The binder covers a surface of a DUF1330 domain-containing protein from an Acetobacteraceae bacterium, made up of a helical stretch and the strands and loops beside it. It is a 75-residue minibinder that meets this surface mainly through its own strands.

Target sequence: MSPFLTPHQEKTLAEKRPAYVIAEVEITDPAAFQDYVAQAVPTLAPYGGRIIANNPPDPKEGARPAGNILIAMFDSLEDAQKWYHSAAYTPTIKMRQRAANTRLFIVEGVP

Starting binder: MKNQVYLFRPIIKDKKGNYYFFISIYYKGKKIKSFSSTKDKKNYKKYLKKYKKYKKYAKKKYKDDIIIYFFLVFN

Predicted structure:
Amino acid sequence: MSPFLTPHQEKTLAEKRPAYVIAEVEITDPAAFQDYVAQAVPTLAPYGGRIIANNPPDPKEGARPAGNILIAMFDSLEDAQKWYHSAAYTPTIKMRQRAANTRLFIVEGVP
Amino acid sequence: MKNQVYLFRPIIKDKKGNYYFFISIYYKGKKIKSFSSTKDKKNYKKYLKKYKKYKKYAKKKYKDDIIIYFFLVFN
């Protein structure tokens, strides 16, 4: 039995980092926002994306977030990046911006 | 994409305190049916009745291929 991790085991441990798309969404046009959601949400699944939070925040400290908080989880930063720049998602960005004031960012998680 | 039927039912509250109740069914990215009402608490009962009708319609027509999205959004 080898006393060291194999190259495969080392790579597998490194590849266990999820990624999170986090958005503060202040809706300005509710009907337009519904249309955005209907186009955008289906674009997540091909990249393994899934919404894990989409609720009003419960502010505890600091400046209150503007609007609702959405968190989508991906198996990797690469998958989240591919989704955000995808041909399917990219056209919906203008729909979102017309319907809401948003701050959206992607952060890599821990293993 | 395996599941192509979506039933969306968001409830949205704006900064002025107005409520917007939406129900829509999308098939292959196209809106098939929709209902919306605005801002009056008495419309919540009407919204729930419409939601039950839309859900029944969607389950009958699309069975296990439907994805139901509910979310509540406050500004």

All structures and binding effects here are model predictions, so experiments might show something different. Target residues are always labelled as such, and all others belong to the binder. Each candidate is built from and compared with the running best, initially the starting binder.

Q: What does F74T, in the fourth strand, do?

A: It is predicted to diminish binding. F74 rests against target P56, and with threonine the binder cannot be placed reliably. A small polar side chain may cover that proline poorly. F74 stays.

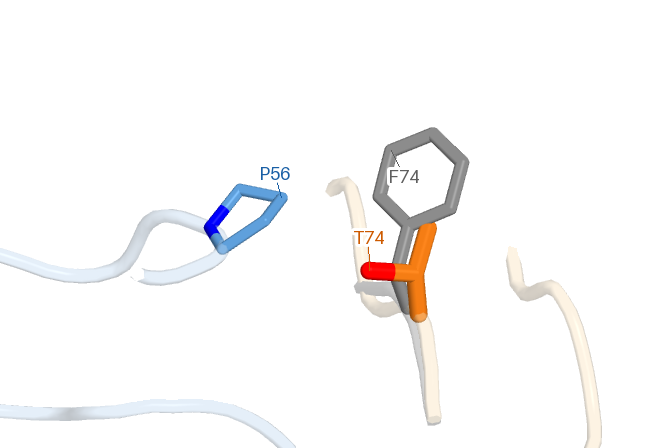
F74T near target P56, with the old side chain gray, the new one orange and the target blue. These views use one predicted model apiece and draw its polar contacts as dashes; the description keeps to bonds found in a majority of the models.

Q: How do Y26W in the second strand, F74L, and N75Q at the terminus fare together?

A: They are computed to be favorable and make the new running best. W26 gives up tyrosine's hydrogen bond to target D35 but lies against target Q39 as well as A38. L74 still covers target P56, and Q75 preserves a hydrogen bond to the backbone of target I27. The broader ring may help, though no swap can be credited alone.

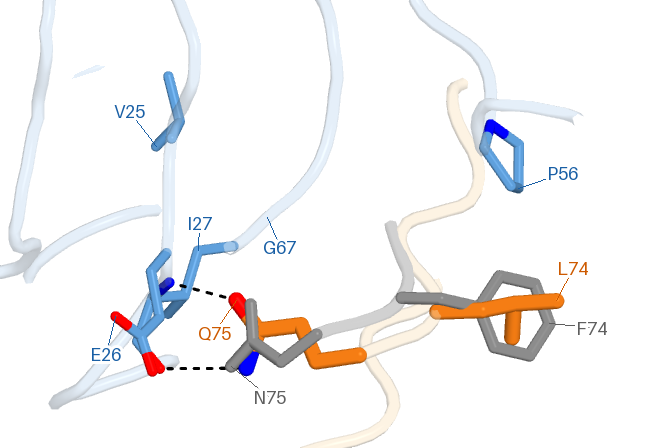
N75Q and F74L near target E26, I27 and P56.

Q: What follows from L72K in the fourth strand?

A: Predicted binding is about the same. L72 only grazes target N54, N55, P56 and N68. K72 makes a backbone hydrogen bond to target N68 without evident benefit, so leucine stays.

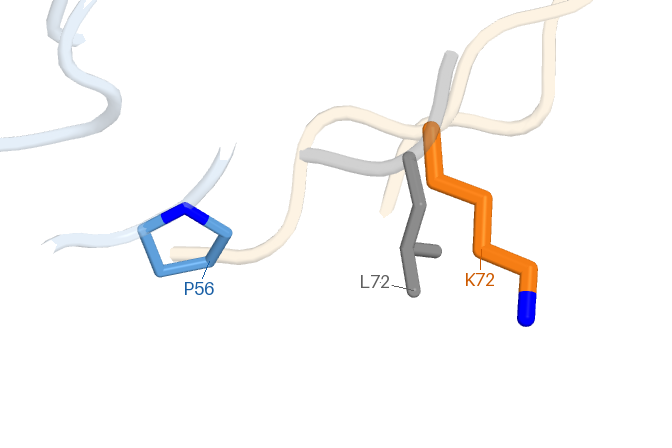
L72K near target P56.

Q: What about Y51S, in the binder's helix?

A: It is computed to be unfavorable and is dropped. Y51 has no lasting target contact, yet serine leaves the binding arrangement uncertain. Interface contacts do not explain this; the ring may support the binder's fold.

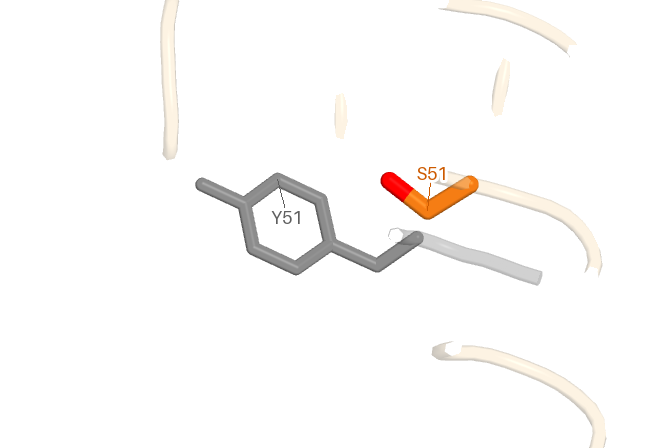
Y51S, with no target residue close enough to draw.

Q: How does a candidate with Y6F, K15I and S37A compare?

A: It is predicted to diminish binding and is set aside. In the first strand, F6 still meets target P42, but F8 loses target V41. Loop residue 15 loses its salt bridge to target E26, while position 37, in the third strand, stays off the interface. The cause cannot be singled out.

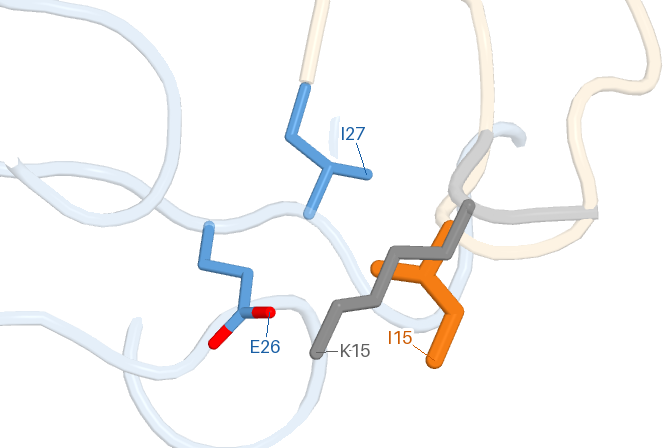
K15I near target E26 and I27.

Q: What if Y6F comes with W26R and L72K?

A: The combination is computed to be neutral and is not kept. R26 trades contact with target Q39 for a salt bridge to target D35, while positions 6 and 72 change little. F8 loses target V37, and P10 and S24 lose target Q34, so gains and losses may cancel.

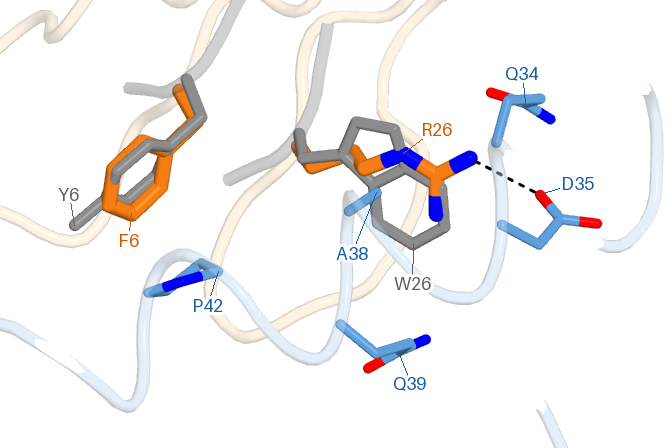
W26R and Y6F near target D35, A38, Q39 and P42.

Q: What do F8A and I12L, both in the first strand, do alongside L72I?

A: They are predicted to diminish binding and are discarded. F8 spans target V37, A38, V41 and P42, whereas alanine reaches only target A38. L12 exchanges target I27 for F33, and I72 makes a backbone hydrogen bond to target N54. Losing the large ring is a plausible cause, despite added packing by Y69 and F71, but it is not tested alone.

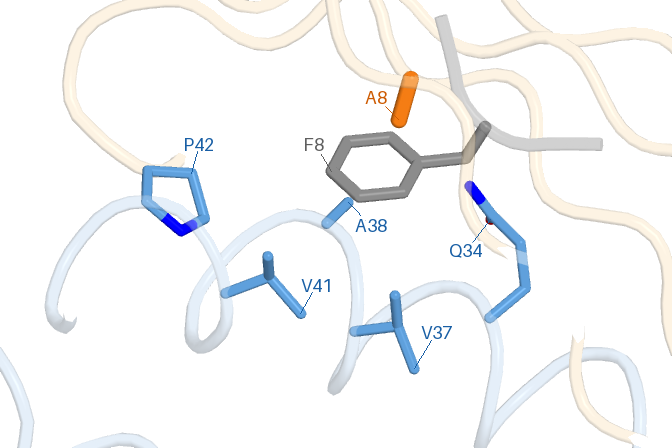
F8A near target V37, A38, V41 and P42.

Q: What comes of Y20F in the second strand?

A: Predicted binding is essentially unchanged, and Y20 stays. Either ring rests on target P30, suggesting that the hydroxyl adds little.

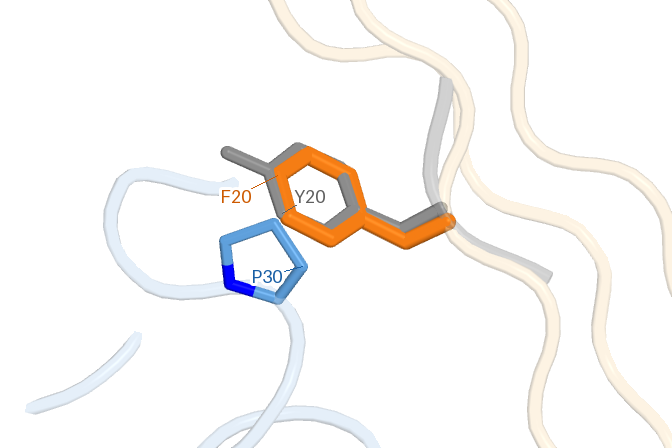
Y20F near target P30.

Q: How does P10I, in the first strand, fare?

A: It is predicted to boost binding and joins the running best. Proline touches target Q34, and isoleucine also reaches target V37. Y69, F70 and F71 gain contacts too. The branched side chain probably improves hydrophobic packing, and it may suit a strand better than proline, which lacks a backbone NH.

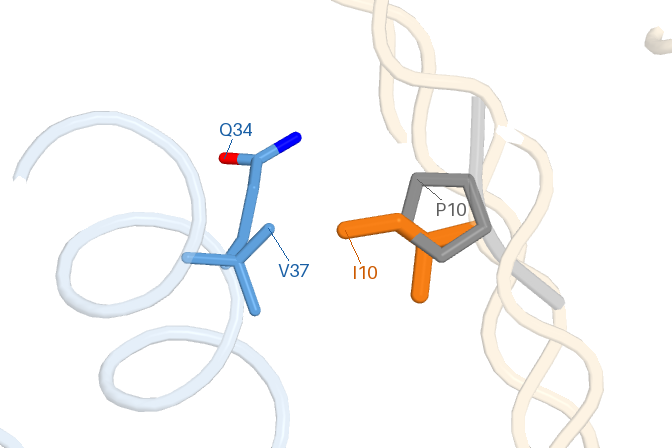
P10I near target Q34 and V37.

Q: And V73F, in the fourth strand?

A: This swap is computed to be favorable and is carried forward. Valine meets target I27 and N68, while phenylalanine lies against target I27, F33 and V37. Covering this hydrophobic patch seems to outweigh the loss of two backbone hydrogen bonds and of Y69's contact with target I51. K15 also gains a hydrogen bond to the backbone of target A66.

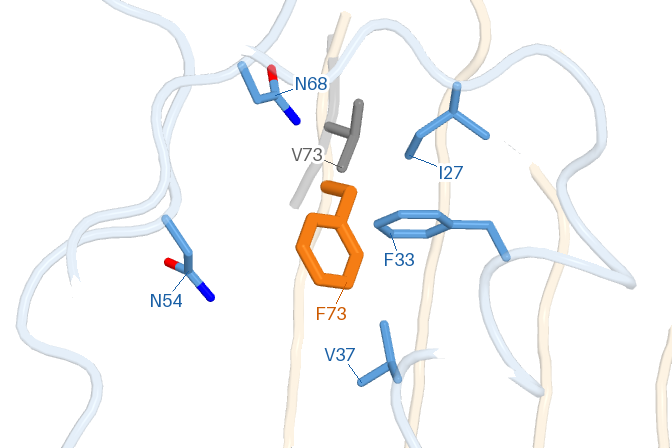
V73F near target I27, F33, V37 and N68.

Q: What happens with Y20I, F22T and Y69E?

A: They are predicted to diminish binding sharply and are dropped. I20 still touches target P30. In the second strand, T22 hydrogen-bonds to target Q34 but gives up the ring's contacts with target P30 and A31. In the fourth, E69 loses target V41. The binder shifts, and F71 leaves target V37 and V41. Removing three rings together probably strips away too much nonpolar packing.

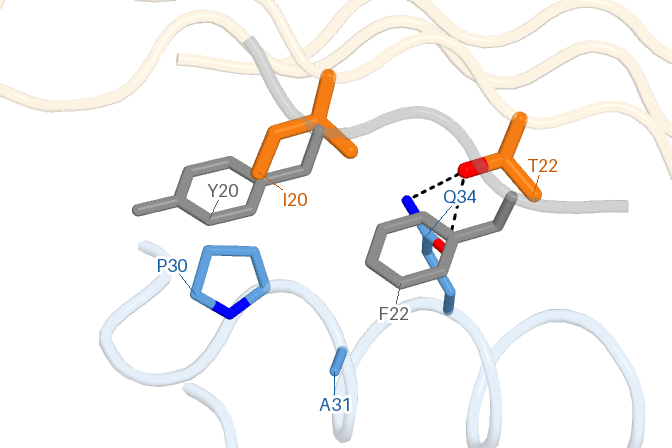
F22T and Y20I near target P30, A31 and Q34.

Q: How do Y6F, Y20H and Y27H compare?

A: Together they are computed to be favorable, giving a new running best. F6 and H20 keep the contacts with target P42 and P30, respectively, and position 27 in the second strand stays off the interface. K15 loses its bond to target A66. These contacts do not explain the gain.

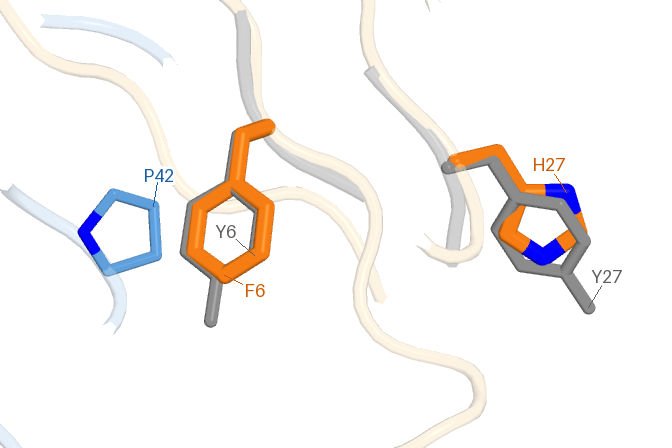
Y6F and Y27H, shown with target P42.

Q: What about N43A and D64N in loops, with Y54F in the helix?

A: They leave predicted binding about level and are not adopted. None contacts the target consistently before or after, and a new contact between I12 and target F33 brings no clear benefit.

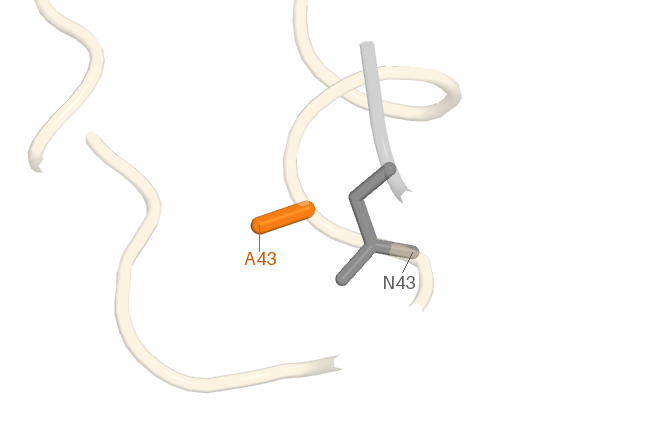
N43A, with no target residue close enough to draw.

Q: What does K15I do by itself?

A: It is computed to be neutral, so K15 stays. Isoleucine loses the salt bridge to target E26 and merely brushes target E26 and I27, while F73 gains target N54. The bridge appears dispensable here, which cautions against blaming it for the earlier result with Y6F, K15I and S37A.

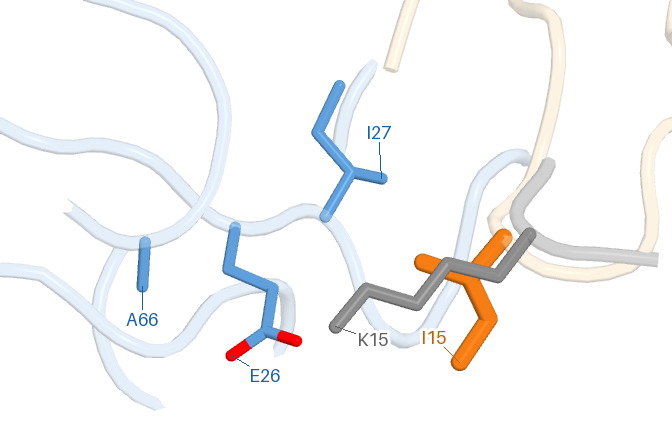
K15I near target E26, I27 and A66.

Q: What results from I12D, K31H and L74S?

A: The set is computed to be strongly unfavorable and is rejected. Beforehand, I12 sits against target I27 and P30, K31 in the third strand pairs with target D35, and L74 covers target P56. Afterward, no reliable complex emerges. Polar groups at two hydrophobic contacts are a likely cause, though the change in charge at position 31 may contribute.

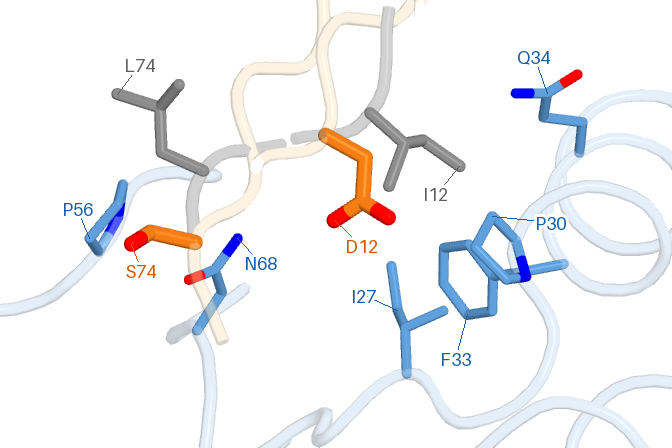
I12D and L74S near target I27, P30, P56 and N68.

Q: How does F22M fare?

A: It is predicted to diminish binding, so F22 stays. Methionine keeps target P30 and Q34 but loses target A31, and a new backbone hydrogen bond from G29 to target Q39 does not compensate. A flat, rigid ring may fit this part of the helix better than a flexible chain.

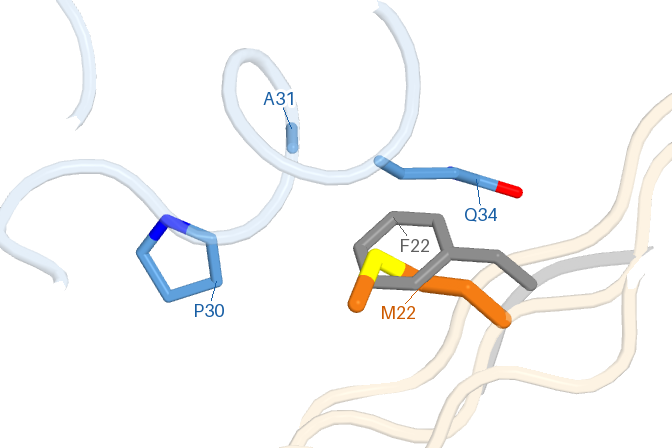
F22M near target P30, A31 and Q34.

The overall best carries Y6F, P10I, Y20H, Y26W, Y27H, V73F, F74L and N75Q. It is predicted to bind far better than the starting binder, with a confidently modelled interface.

Final binder: MKNQVFLFRIIIKDKKGNYHFFISIWHKGKKIKSFSSTKDKKNYKKYLKKYKKYKKYAKKKYKDDIIIYFFLFLQ

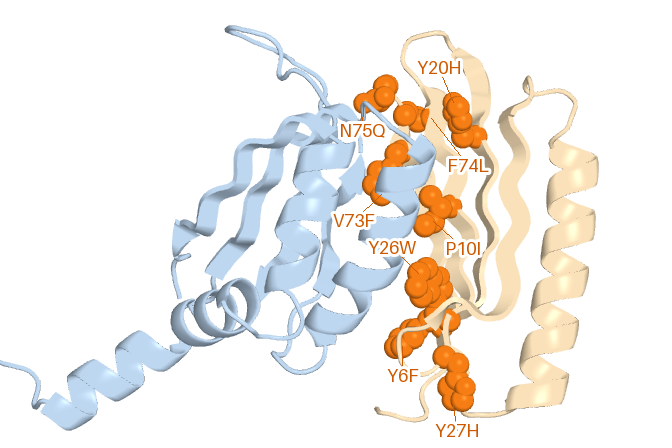
The final complex, with the target pale blue, the binder pale orange and changed side chains as orange spheres.

For this target, the predictions favor broad hydrophobic coverage from the binder's strands. The clearest evidence supports isoleucine at position 10 against target Q34 and V37, phenylalanine at 73 against target I27, F33 and V37, and phenylalanine at 22 over target P30, A31 and Q34. Position 74 appears to need a sizable nonpolar side chain, such as leucine or phenylalanine, on target P56.

Combined swaps suggest, less firmly, keeping aromatic rings at binder positions 8, 26 and 69 and a hydrophobic residue at 12. Positions 6 and 20 accept more than one kind of ring, and the salt bridge from K15 seems optional. The predictions argue against small or polar replacements at the main packing positions, and against shrinking Y51 to serine, even though it lies outside the interface.